# Side-chain edits in a minibinder for a DUF7768 domain-containing protein

One arginine stands out at this site on the DUF7768 domain-containing protein from Eubacteriales. It projects from a target helix and meets both of the helices that a 94-residue minibinder lays against the surface. All structures and outcomes here are computed rather than measured, with the effect of each edit inferred from a predicted interface.

Target sequence: MNNKPWAYVTSAWSADRSRAKRSAKRYCRKLYEAGYTPICPLLSLPEVIDTSNADEYKDYMDMSEDMLRRSRILVVCGSAVDDTVLTDIAIANRFHVASSTMRGVLGVDKNKKEQ

Starting binder sequence: MTEKERIQLLVDYLKAMIKAWREGDDKEYEDEQSAFDEALLRYKKKISPETFEALNKAATKALDAWVSKSENGKASPEDYKNIEEVEKLIKELE

Co-folded model of the target and the binder:
């Protein structure tokens, strides 16, 4: 039985898919270590869905939205905010899913590391 | 913005990423890489394809060095080589 609440990872789109996936893996790892089930469609769906095809892209967006609305929290990762992040925040607001930054979820203290 | 100004902004992000890598500041590295990647995508059709590709490869080399140092606890000779290549591009584009 899974006791780790779903944390949906959103981050700005990148010029390079490989770098985006590597960053998303790190974001997901941090959330897992913090006690969450990381949800990140970018790491799975594009492996089987052609996001350059308009109909398949719509399906990708619909499936991603479904995962987001079922999540406990939306986590904005990285410093950049683009249309992808803004759209995910709007979806979270519509479905009453709490939003936070990675820093906010991890409780980062400016003057100390976690001990 | 001119093409030169776009390139300089991207170069400045790369410099900040390298600085964060040297200092071991993971948070700053992630923030600067995030900003770089968004800006590189935004400027893709507003800089030459050759410059875009060079900047894109440099960012991957920086990420390789950062991930390696983070996982191993210290920089390897290959990490320094990758950072050196990024620094070479920075010098060429400044």
């Amino acid at each position: 039985m899974n006791n780790k609440p779903w944390a949906y990872v959103t981050s700005a789109w990148s010029a390079d898919r490989s770098r985006a996936k590597r960053s998303a893996k790190r974001y997901c790892r941090k959330l897992y270590e913090a006690g969450y089930t990381p949800i990140c469609p970018l790491l799975s769906l594009p492996e089987v869905i052609d996001t350059s095809n308009a109909d398949e892209y719509k399906d990708y967006m619909d499936m991603s939205e479904d995962m987001l609305r079922r999540s406990r929290i939306l986590v904005v990762c990285g410093s950049a905010v683009d249309d992808t992040v803004l759209t995910d925040i709007a979806i979270a607001n519509r479905f009453h899913v709490a939003s936070s930054t990675m820093r906010g979820v991890l409780g980062v203290d400016k003057n100390k590391k976690e001990q | 913005m001119t093409e030169k100004e776009r390139i300089q902004l991207l170069v400045d992000y790369l410099k900040a990423m390298i600085k964060a890598w040297r200092e071991g500041d993971d948070k700053e590295y992630e923030d600067e890489q995030s900003a770089f990647d968004e800006a590189l995508l935004r400027y893709k059709k507003k800089i030459s394809p050759e410059t875009f590709e060079a900047l894109n490869k440099a960012a991957t080399k920086a990420l390789d060095a950062w991930v390696s140092k983070s996982e191993n606890g210290k920089a390897s000779p290959e990490d320094y080589k990758n950072i050196e290549e990024v620094e070479k591009l920075i010098k060429e584009l400044e």

The arginine is target Arg19. Binder helix 3 lies along it and target Arg22 and Arg26, while binder helix 2 reaches the target loops around Ala15 and Ser79. Each variant is made from, and compared with, the best design so far, called the parent. Target residues are identified as such, and all others belong to the binder.

## 1. p.Glu38Asn

The p.Glu38Asn variant shows much better predicted binding. On helix 2, Glu38 merely rests against target Ala80. Asn38 keeps that contact, adds one with target Ala12, and hydrogen-bonds to target Asp82 and the backbone of target Trp13. A short, neutral amide can donate hydrogen bonds where a carboxylate cannot, which probably explains the gain. The edit is carried forward.

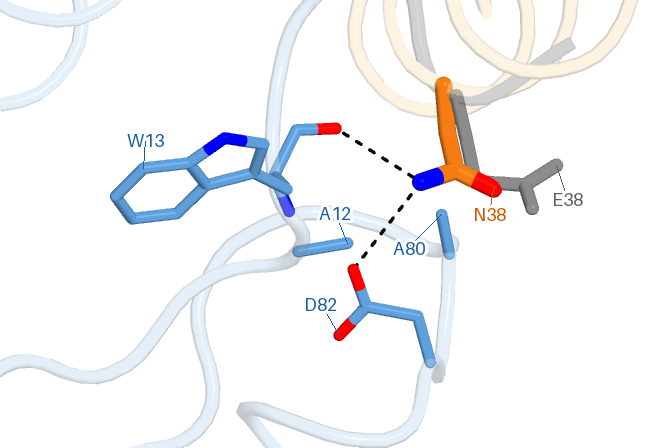
The p.Glu38Asn edit, with the old side chain in gray, the new one in orange, and target Ala12, Trp13, Ala80 and Asp82 in blue. Throughout, dashed lines are the polar contacts of just the one model drawn; the description keeps to bonds found in a majority of the models.

## 2. p.Val67Glu

In the presence of p.Val67Glu, modelled binding appears enhanced. Val67, on helix 3, only grazes target Arg22 and Arg26, whereas the longer, negatively charged glutamate forms salt bridges with both. Target Arg26 also gains a salt bridge with Glu30 and loses a hydrogen bond with Ser70. Charge pairing is the likely benefit, and Glu67 joins the parent.

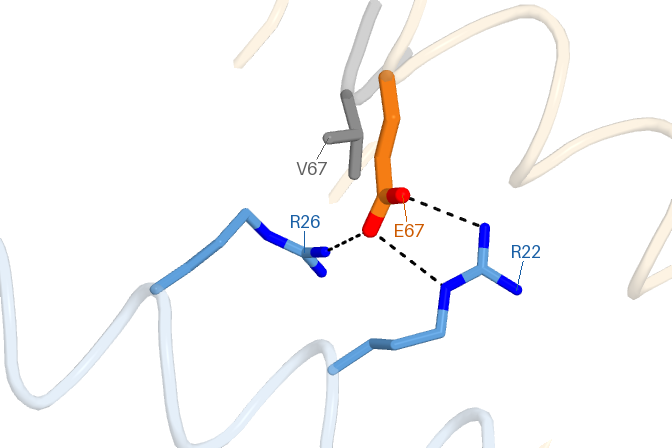
The p.Val67Glu edit beside target Arg22 and Arg26.

## 3. p.Thr60Asn

Much weaker binding is computed for p.Thr60Asn. Both residues hydrogen-bond to target Arg19 from helix 3, and the only contact lost lies elsewhere, between Asn38 and target Ala12. The contacts do not explain so large a decline. Thr60 stays.

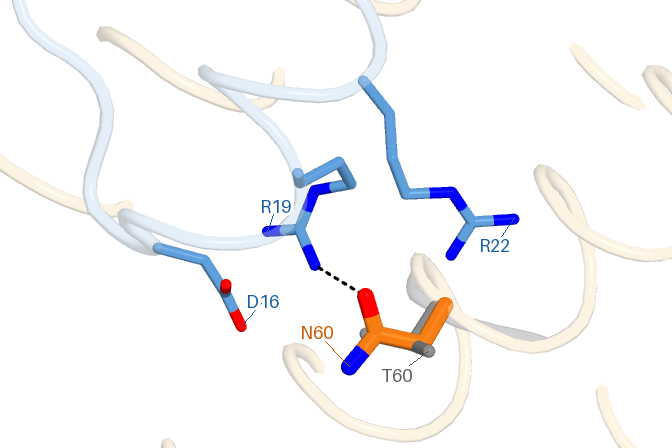
The p.Thr60Asn edit with target Asp16, Arg19 and Arg22.

## 4. p.Leu41Glu

For the p.Leu41Glu variant, predicted affinity holds about steady. Leu41, on helix 2, covers target Trp13, Ser14 and Ala15, and glutamate still reaches the tryptophan and the alanine. Its methylene groups may supply enough of the packing that leucine provides. The parent keeps Leu41.

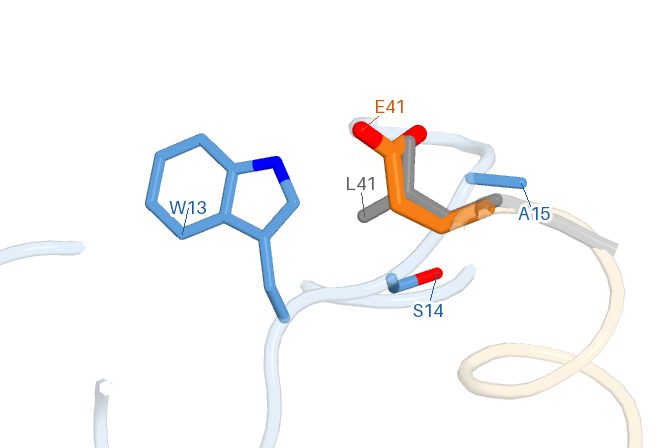
The p.Leu41Glu edit against target Trp13, Ser14 and Ala15.

## 5. p.Glu67His

As a result of p.Glu67His, predicted affinity decreases sharply. Histidine hydrogen-bonds to target Ser23 and touches target Arg26, but both salt bridges of Glu67 disappear and the binder shifts. Although Glu71 now pairs with target Arg26, Glu30 loses its bridges to target Arg26 and Lys30, and Asp31 loses a hydrogen bond to target Ser79. A mostly neutral ring seems unable to anchor helix 3 as the acid does, so Glu67 remains.

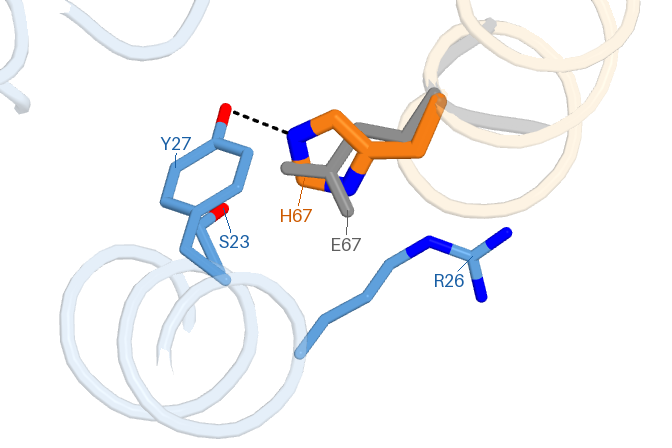
The p.Glu67His edit with target Ser23, Arg26 and Tyr27, the old binder superimposed on the new pose.

## 6. p.Asp31Tyr, p.Ala35His, p.Leu63Trp and p.Trp66Glu

It would seem that p.Asp31Tyr, p.Ala35His, p.Leu63Trp and p.Trp66Glu together leave predicted affinity far lower. On helix 2, Tyr31 still touches target Ser79 but loses the backbone hydrogen bond to it, while His35 lies against target Ser79 and Ala80, which alanine scarcely reaches.

On helix 3, Trp63 contacts target Arg19 and Arg22 as leucine does. Glu66 replaces ring packing on target Arg26 with a salt bridge, and Glu30 loses its own bridge to that arginine. The added bulk may fit poorly, but no single edit can be blamed. None is kept.

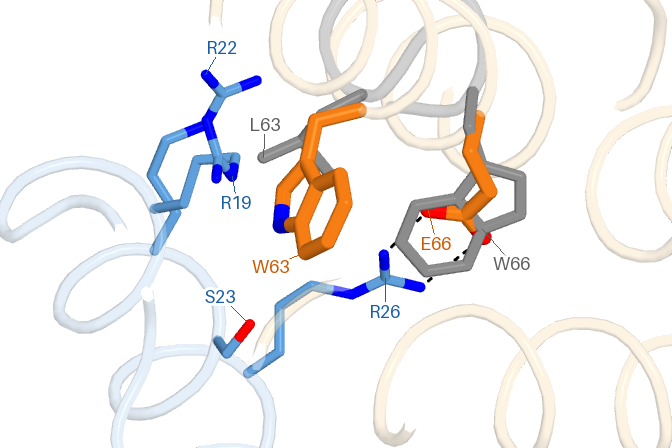
The p.Leu63Trp and p.Trp66Glu edits with target Arg19, Arg22, Ser23 and Arg26.

## 7. p.Asp31His

The p.Asp31His variant shows essentially unchanged predicted binding. Histidine preserves both the packing on target Ser79 and the hydrogen bond from the binder backbone, which may be why it is tolerated. Ala35 gains a backbone hydrogen bond to the same serine, while Lys27 no longer rests on target Arg103. Asp31 is retained.

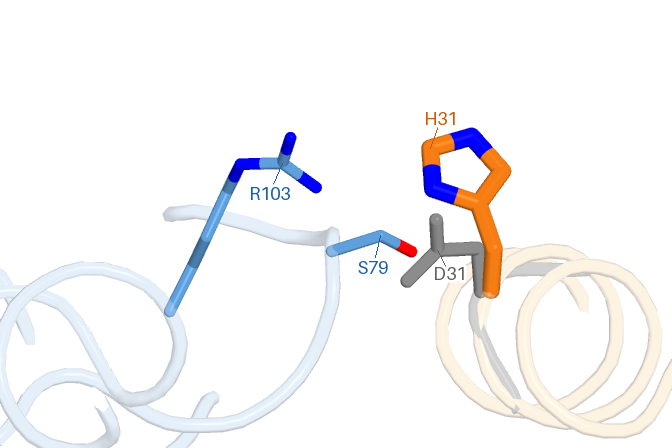
The p.Asp31His edit near target Ser79 and Arg103.

## 8. p.Thr60Trp

In the presence of p.Thr60Trp, modelled binding appears greatly diminished. The variant cannot be placed reliably on the target, so its contacts are unknown. A bulky indole may simply not fit where threonine hydrogen-bonds to target Arg19. The parent is unchanged.

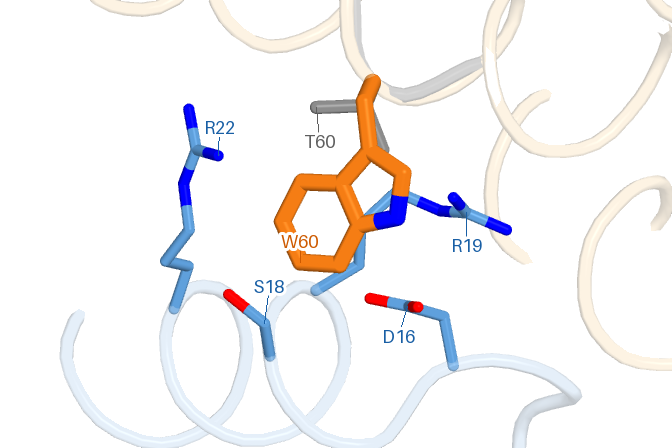
The p.Thr60Trp variant overlaid on the parent's pose, with target Asp16, Ser18, Arg19 and Arg22.

## 9. p.Glu67Ile

Far weaker binding is computed for p.Glu67Ile. Isoleucine leans on target Arg22 but cannot form the salt bridges to it and target Arg26, and a restored hydrogen bond from Ser70 to the latter does not compensate. Valine, histidine and isoleucine all trail glutamate, which points to a need for negative charge. Glu67 stays.

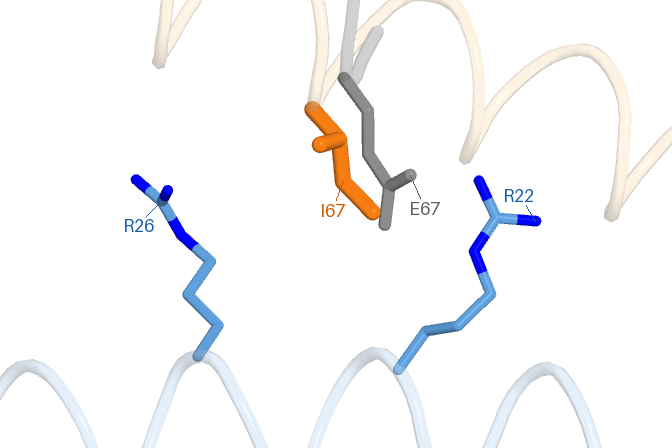
The p.Glu67Ile edit beside target Arg22 and Arg26.

## 10. p.Trp66Phe

For the p.Trp66Phe variant, predicted affinity improves. Either ring lies against target Arg26, and the contact changes occur on helix 2. Lys27 trades a close, like-charge contact with target Arg103 for a backbone hydrogen bond, and Glu28 forms a salt bridge with that arginine. Glu30 meets target Tyr27, while Ser34 loses its packing on target Ser79. The smaller ring may let the binder settle more favorably, and Phe66 is carried forward.

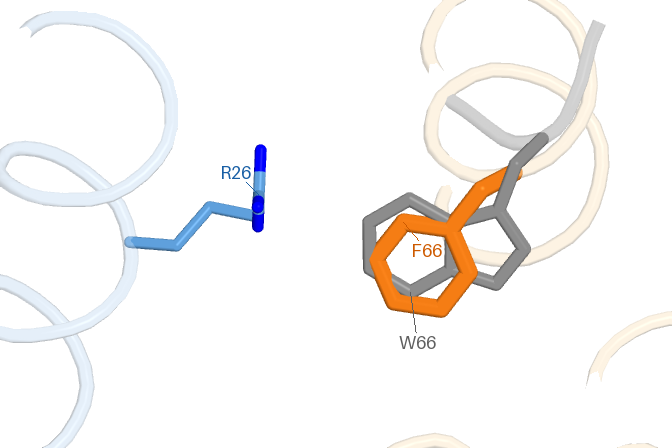
The p.Trp66Phe edit against target Arg26.

## 11. p.Asp31Gly, p.Asp37Leu, p.Leu40Ile and p.Phe52Asp

As a result of p.Asp31Gly, p.Asp37Leu, p.Leu40Ile and p.Phe52Asp, predicted affinity decreases steeply, and no dependable arrangement of the complex emerges. In the parent, Asp31 and Asp37 pair with target Arg103 and Arg19, respectively, while Leu40 and Phe52 cover target Ala15. Removing two salt bridges and placing a charge beside a methyl group could each be costly, but the effects cannot be separated here. All four edits are dropped.

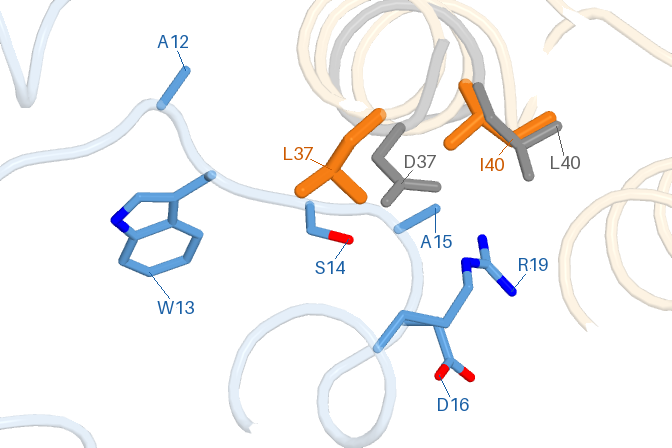
The p.Asp37Leu and p.Leu40Ile edits overlaid on the parent's pose, with target Ala12 through Asp16 and Arg19.

## 12. p.Ser70Leu

It would seem that p.Ser70Leu leaves predicted affinity about where it was. Ser70, on helix 3, has no persistent target contact in this parent, and leucine only brushes target Arg26. The position appears peripheral, and this variant does not replace the parent.

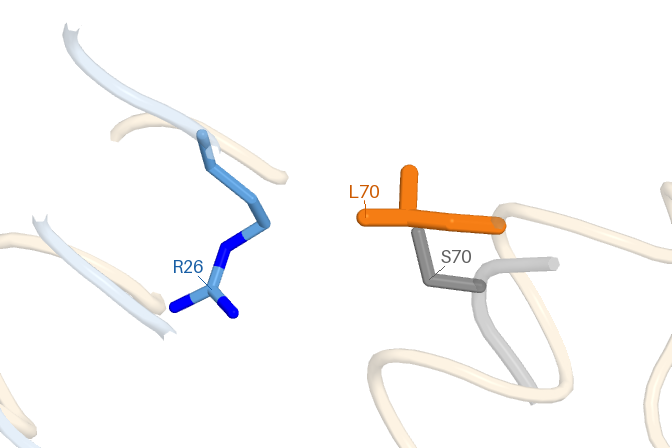
The p.Ser70Leu edit near target Arg26.

## 13. p.Ser34Val

The p.Ser34Val variant shows poorer predicted binding. Ser34, on helix 2, sits against target Gly78 and hydrogen-bonds to the backbone of target Ser79 and Ala80. Valine keeps the packing but has no hydroxyl for those bonds. Asp31 also loses its bond to the target Ser79 backbone, and Asn38 its contact with target Ala80. This loop seems to prefer a small polar partner, so Ser34 remains.

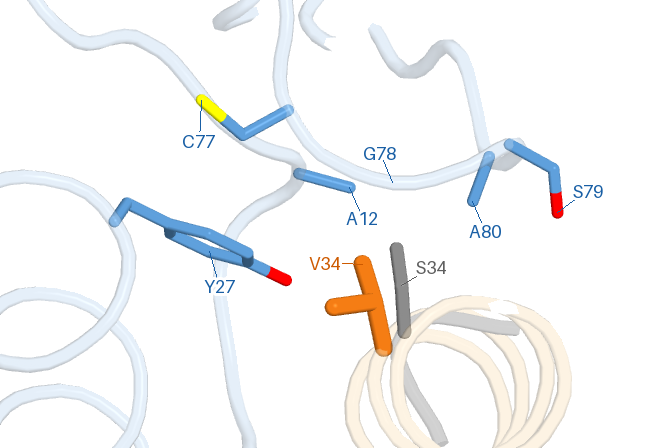
The p.Ser34Val edit with target Ala12, Tyr27 and Cys77 through Ala80.

## 14. p.Thr60Val

In the presence of p.Thr60Val, modelled binding appears strongly diminished. Valine touches target Arg19 without hydrogen-bonding to it, and farther away Lys27 and Glu28 lose their bonds to target Arg103. Valine nearly matches threonine in shape, while asparagine keeps the hydrogen bond, yet both fare badly. The position therefore probably needs compact shape and hydrogen bonding together. Thr60 is kept.

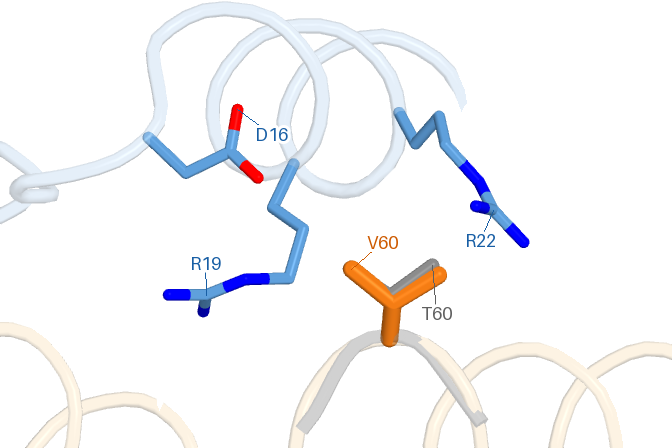
The p.Thr60Val edit with target Asp16, Arg19 and Arg22.

## 15. p.Asp31Leu

Much weaker binding is computed for p.Asp31Leu, and the binder's placement becomes uncertain. In this parent, the Asp31 side chain hydrogen-bonds to the target Ser79 backbone and forms a salt bridge with target Arg103. Leucine can do neither. Since an earlier parent tolerates histidine, polarity may matter more here than charge itself. Asp31 stays.

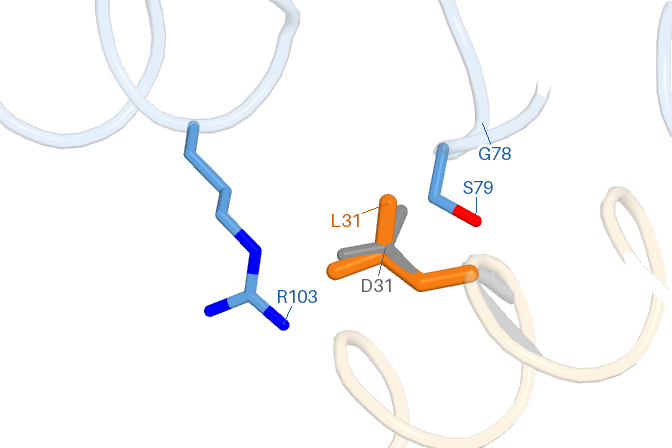
The p.Asp31Leu variant overlaid on the parent's pose, with target Gly78, Ser79 and Arg103.

## 16. p.Lys27Glu, p.Ala59Met, p.Ser70Leu and p.Leu89Val

For the variant combining p.Lys27Glu, p.Ala59Met, p.Ser70Leu and p.Leu89Val, predicted affinity improves. Glu27 keeps the backbone hydrogen bond to target Arg103, adds a salt bridge with target Lys30, and nestles against target Arg103 and Leu106. On helix 3, Met59 contacts target Arg19 as alanine does, and Leu70 just skims target Arg26. Position 89, on helix 4, has no lasting target contact with either side chain.

Elsewhere, Gln33 gains a hydrogen bond to target Arg26, while Glu30 parts from target Tyr27 and Phe52 from target Ala15. The charge reversal among basic target residues is a plausible contributor, but no variant isolates it. All four edits are carried forward.

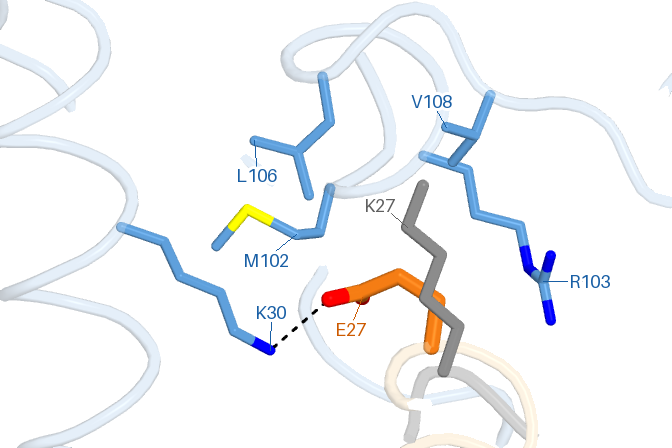
The p.Lys27Glu edit with target Lys30, Met102, Arg103, Leu106 and Val108.

## 17. p.Glu28Ser, p.Asp31Pro, p.Leu40Phe and p.Leu41Ala

As a result of p.Glu28Ser, p.Asp31Pro, p.Leu40Phe and p.Leu41Ala, predicted affinity decreases greatly. Ser28 gives up salt bridges with target Arg103 and Lys110, and Pro31 retains only its backbone hydrogen bond to target Ser79. Phe40 and Ala41 still meet target Ala15, but alanine falls short of target Trp13 and Ser14. Glu27 also disengages from target Arg103 and Leu106. Lost charge pairs, reduced packing and a proline within a helix may all contribute. The parent stands.

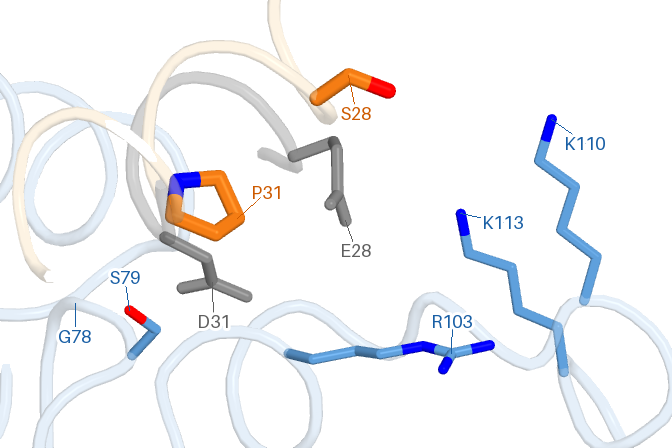
The p.Asp31Pro and p.Glu28Ser edits with target Gly78, Ser79, Arg103, Lys110 and Lys113.

## 18. p.Asp37Leu

It would seem that p.Asp37Leu leaves predicted affinity far lower, with no trustworthy model of the complex. From helix 2, Asp37 touches target Ser14, shares a main-chain hydrogen bond with target Ala15, and forms a salt bridge with target Arg19. Leucine is similar in size, so loss of the carboxylate is the likely cause. This edit alone could account for the decline of variant 11, though its companions there need not be harmless. Asp37 is retained.

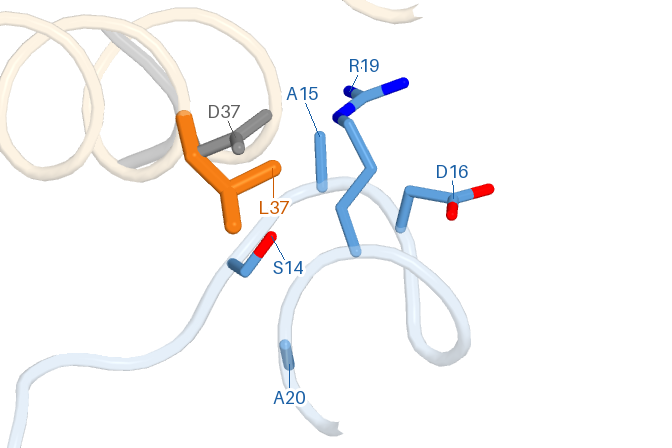
The p.Asp37Leu variant overlaid on the parent's pose, with target Ser14, Ala15, Asp16, Arg19 and Ala20.

## 19. p.Leu63Arg

The p.Leu63Arg variant shows much poorer predicted binding and finds no well-defined position on the target. Leu63 lies against target Arg19 and Arg22. An arginine here would bring a long, positively charged side chain next to two others, presumably causing repulsion and crowding. Leu63 stays.

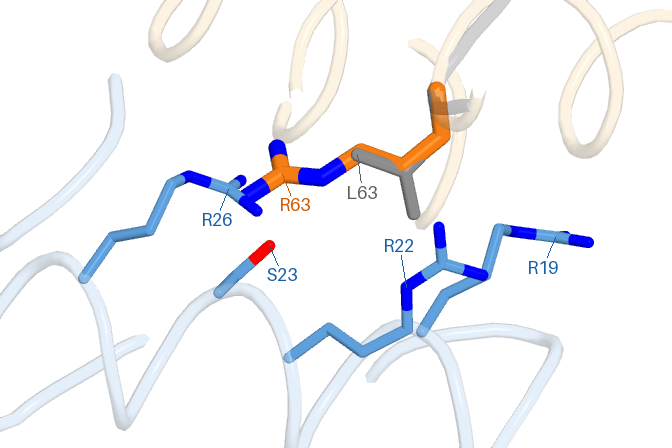
The p.Leu63Arg variant overlaid on the parent's pose, with target Arg19, Arg22, Ser23 and Arg26.

## The resulting design

Variant 16 is the best overall, with far better predicted binding than the start and a confidently modelled interface. It carries p.Lys27Glu, p.Glu38Asn, p.Ala59Met, p.Trp66Phe, p.Val67Glu, p.Ser70Leu and p.Leu89Val.

Final binder sequence: MTEKERIQLLVDYLKAMIKAWREGDDEEYEDEQSAFDNALLRYKKKISPETFEALNKAMTKALDAFESKLENGKASPEDYKNIEEVEKVIKELE

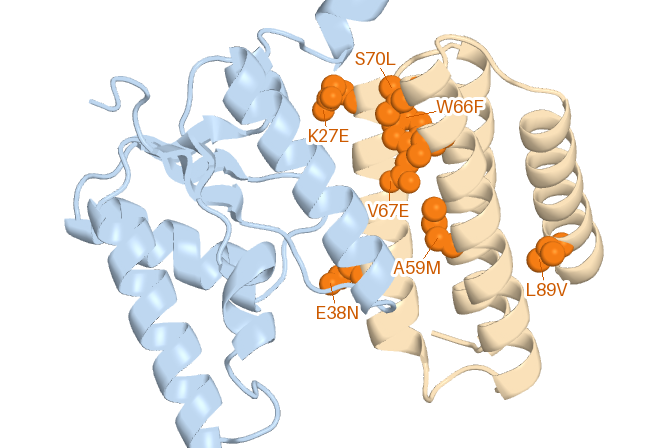
The whole final complex, with the target in pale blue, the binder in pale orange, and side chains that differ from the start as orange spheres.

## What the target wants from a binder

The predictions favor acids facing the target's basic residues. The evidence is clearest for Asp37 at target Arg19 and Glu67 at target Arg22 and Arg26. Glu27, Glu28 and Glu30 extend the pattern, although none is tested alone. Around the same three arginines, helix 3 does best with a compact hydroxyl-bearing residue at 60 (threonine), an aliphatic one at 63 (leucine), and a modest aromatic ring at 66 (phenylalanine).

Along the target loops, the predictions favor short hydrogen-bonding side chains on helix 2, namely Asp31, Ser34 and Asn38. There is some latitude for histidine at 31, glutamate at 41, and either serine or leucine at the peripheral position 70. The changes to avoid are nonpolar replacements at 31, 34, 37, 60 and 67, polar substitutes that lack the shape of Thr60 or the charge of Glu67, and a positive charge at 63.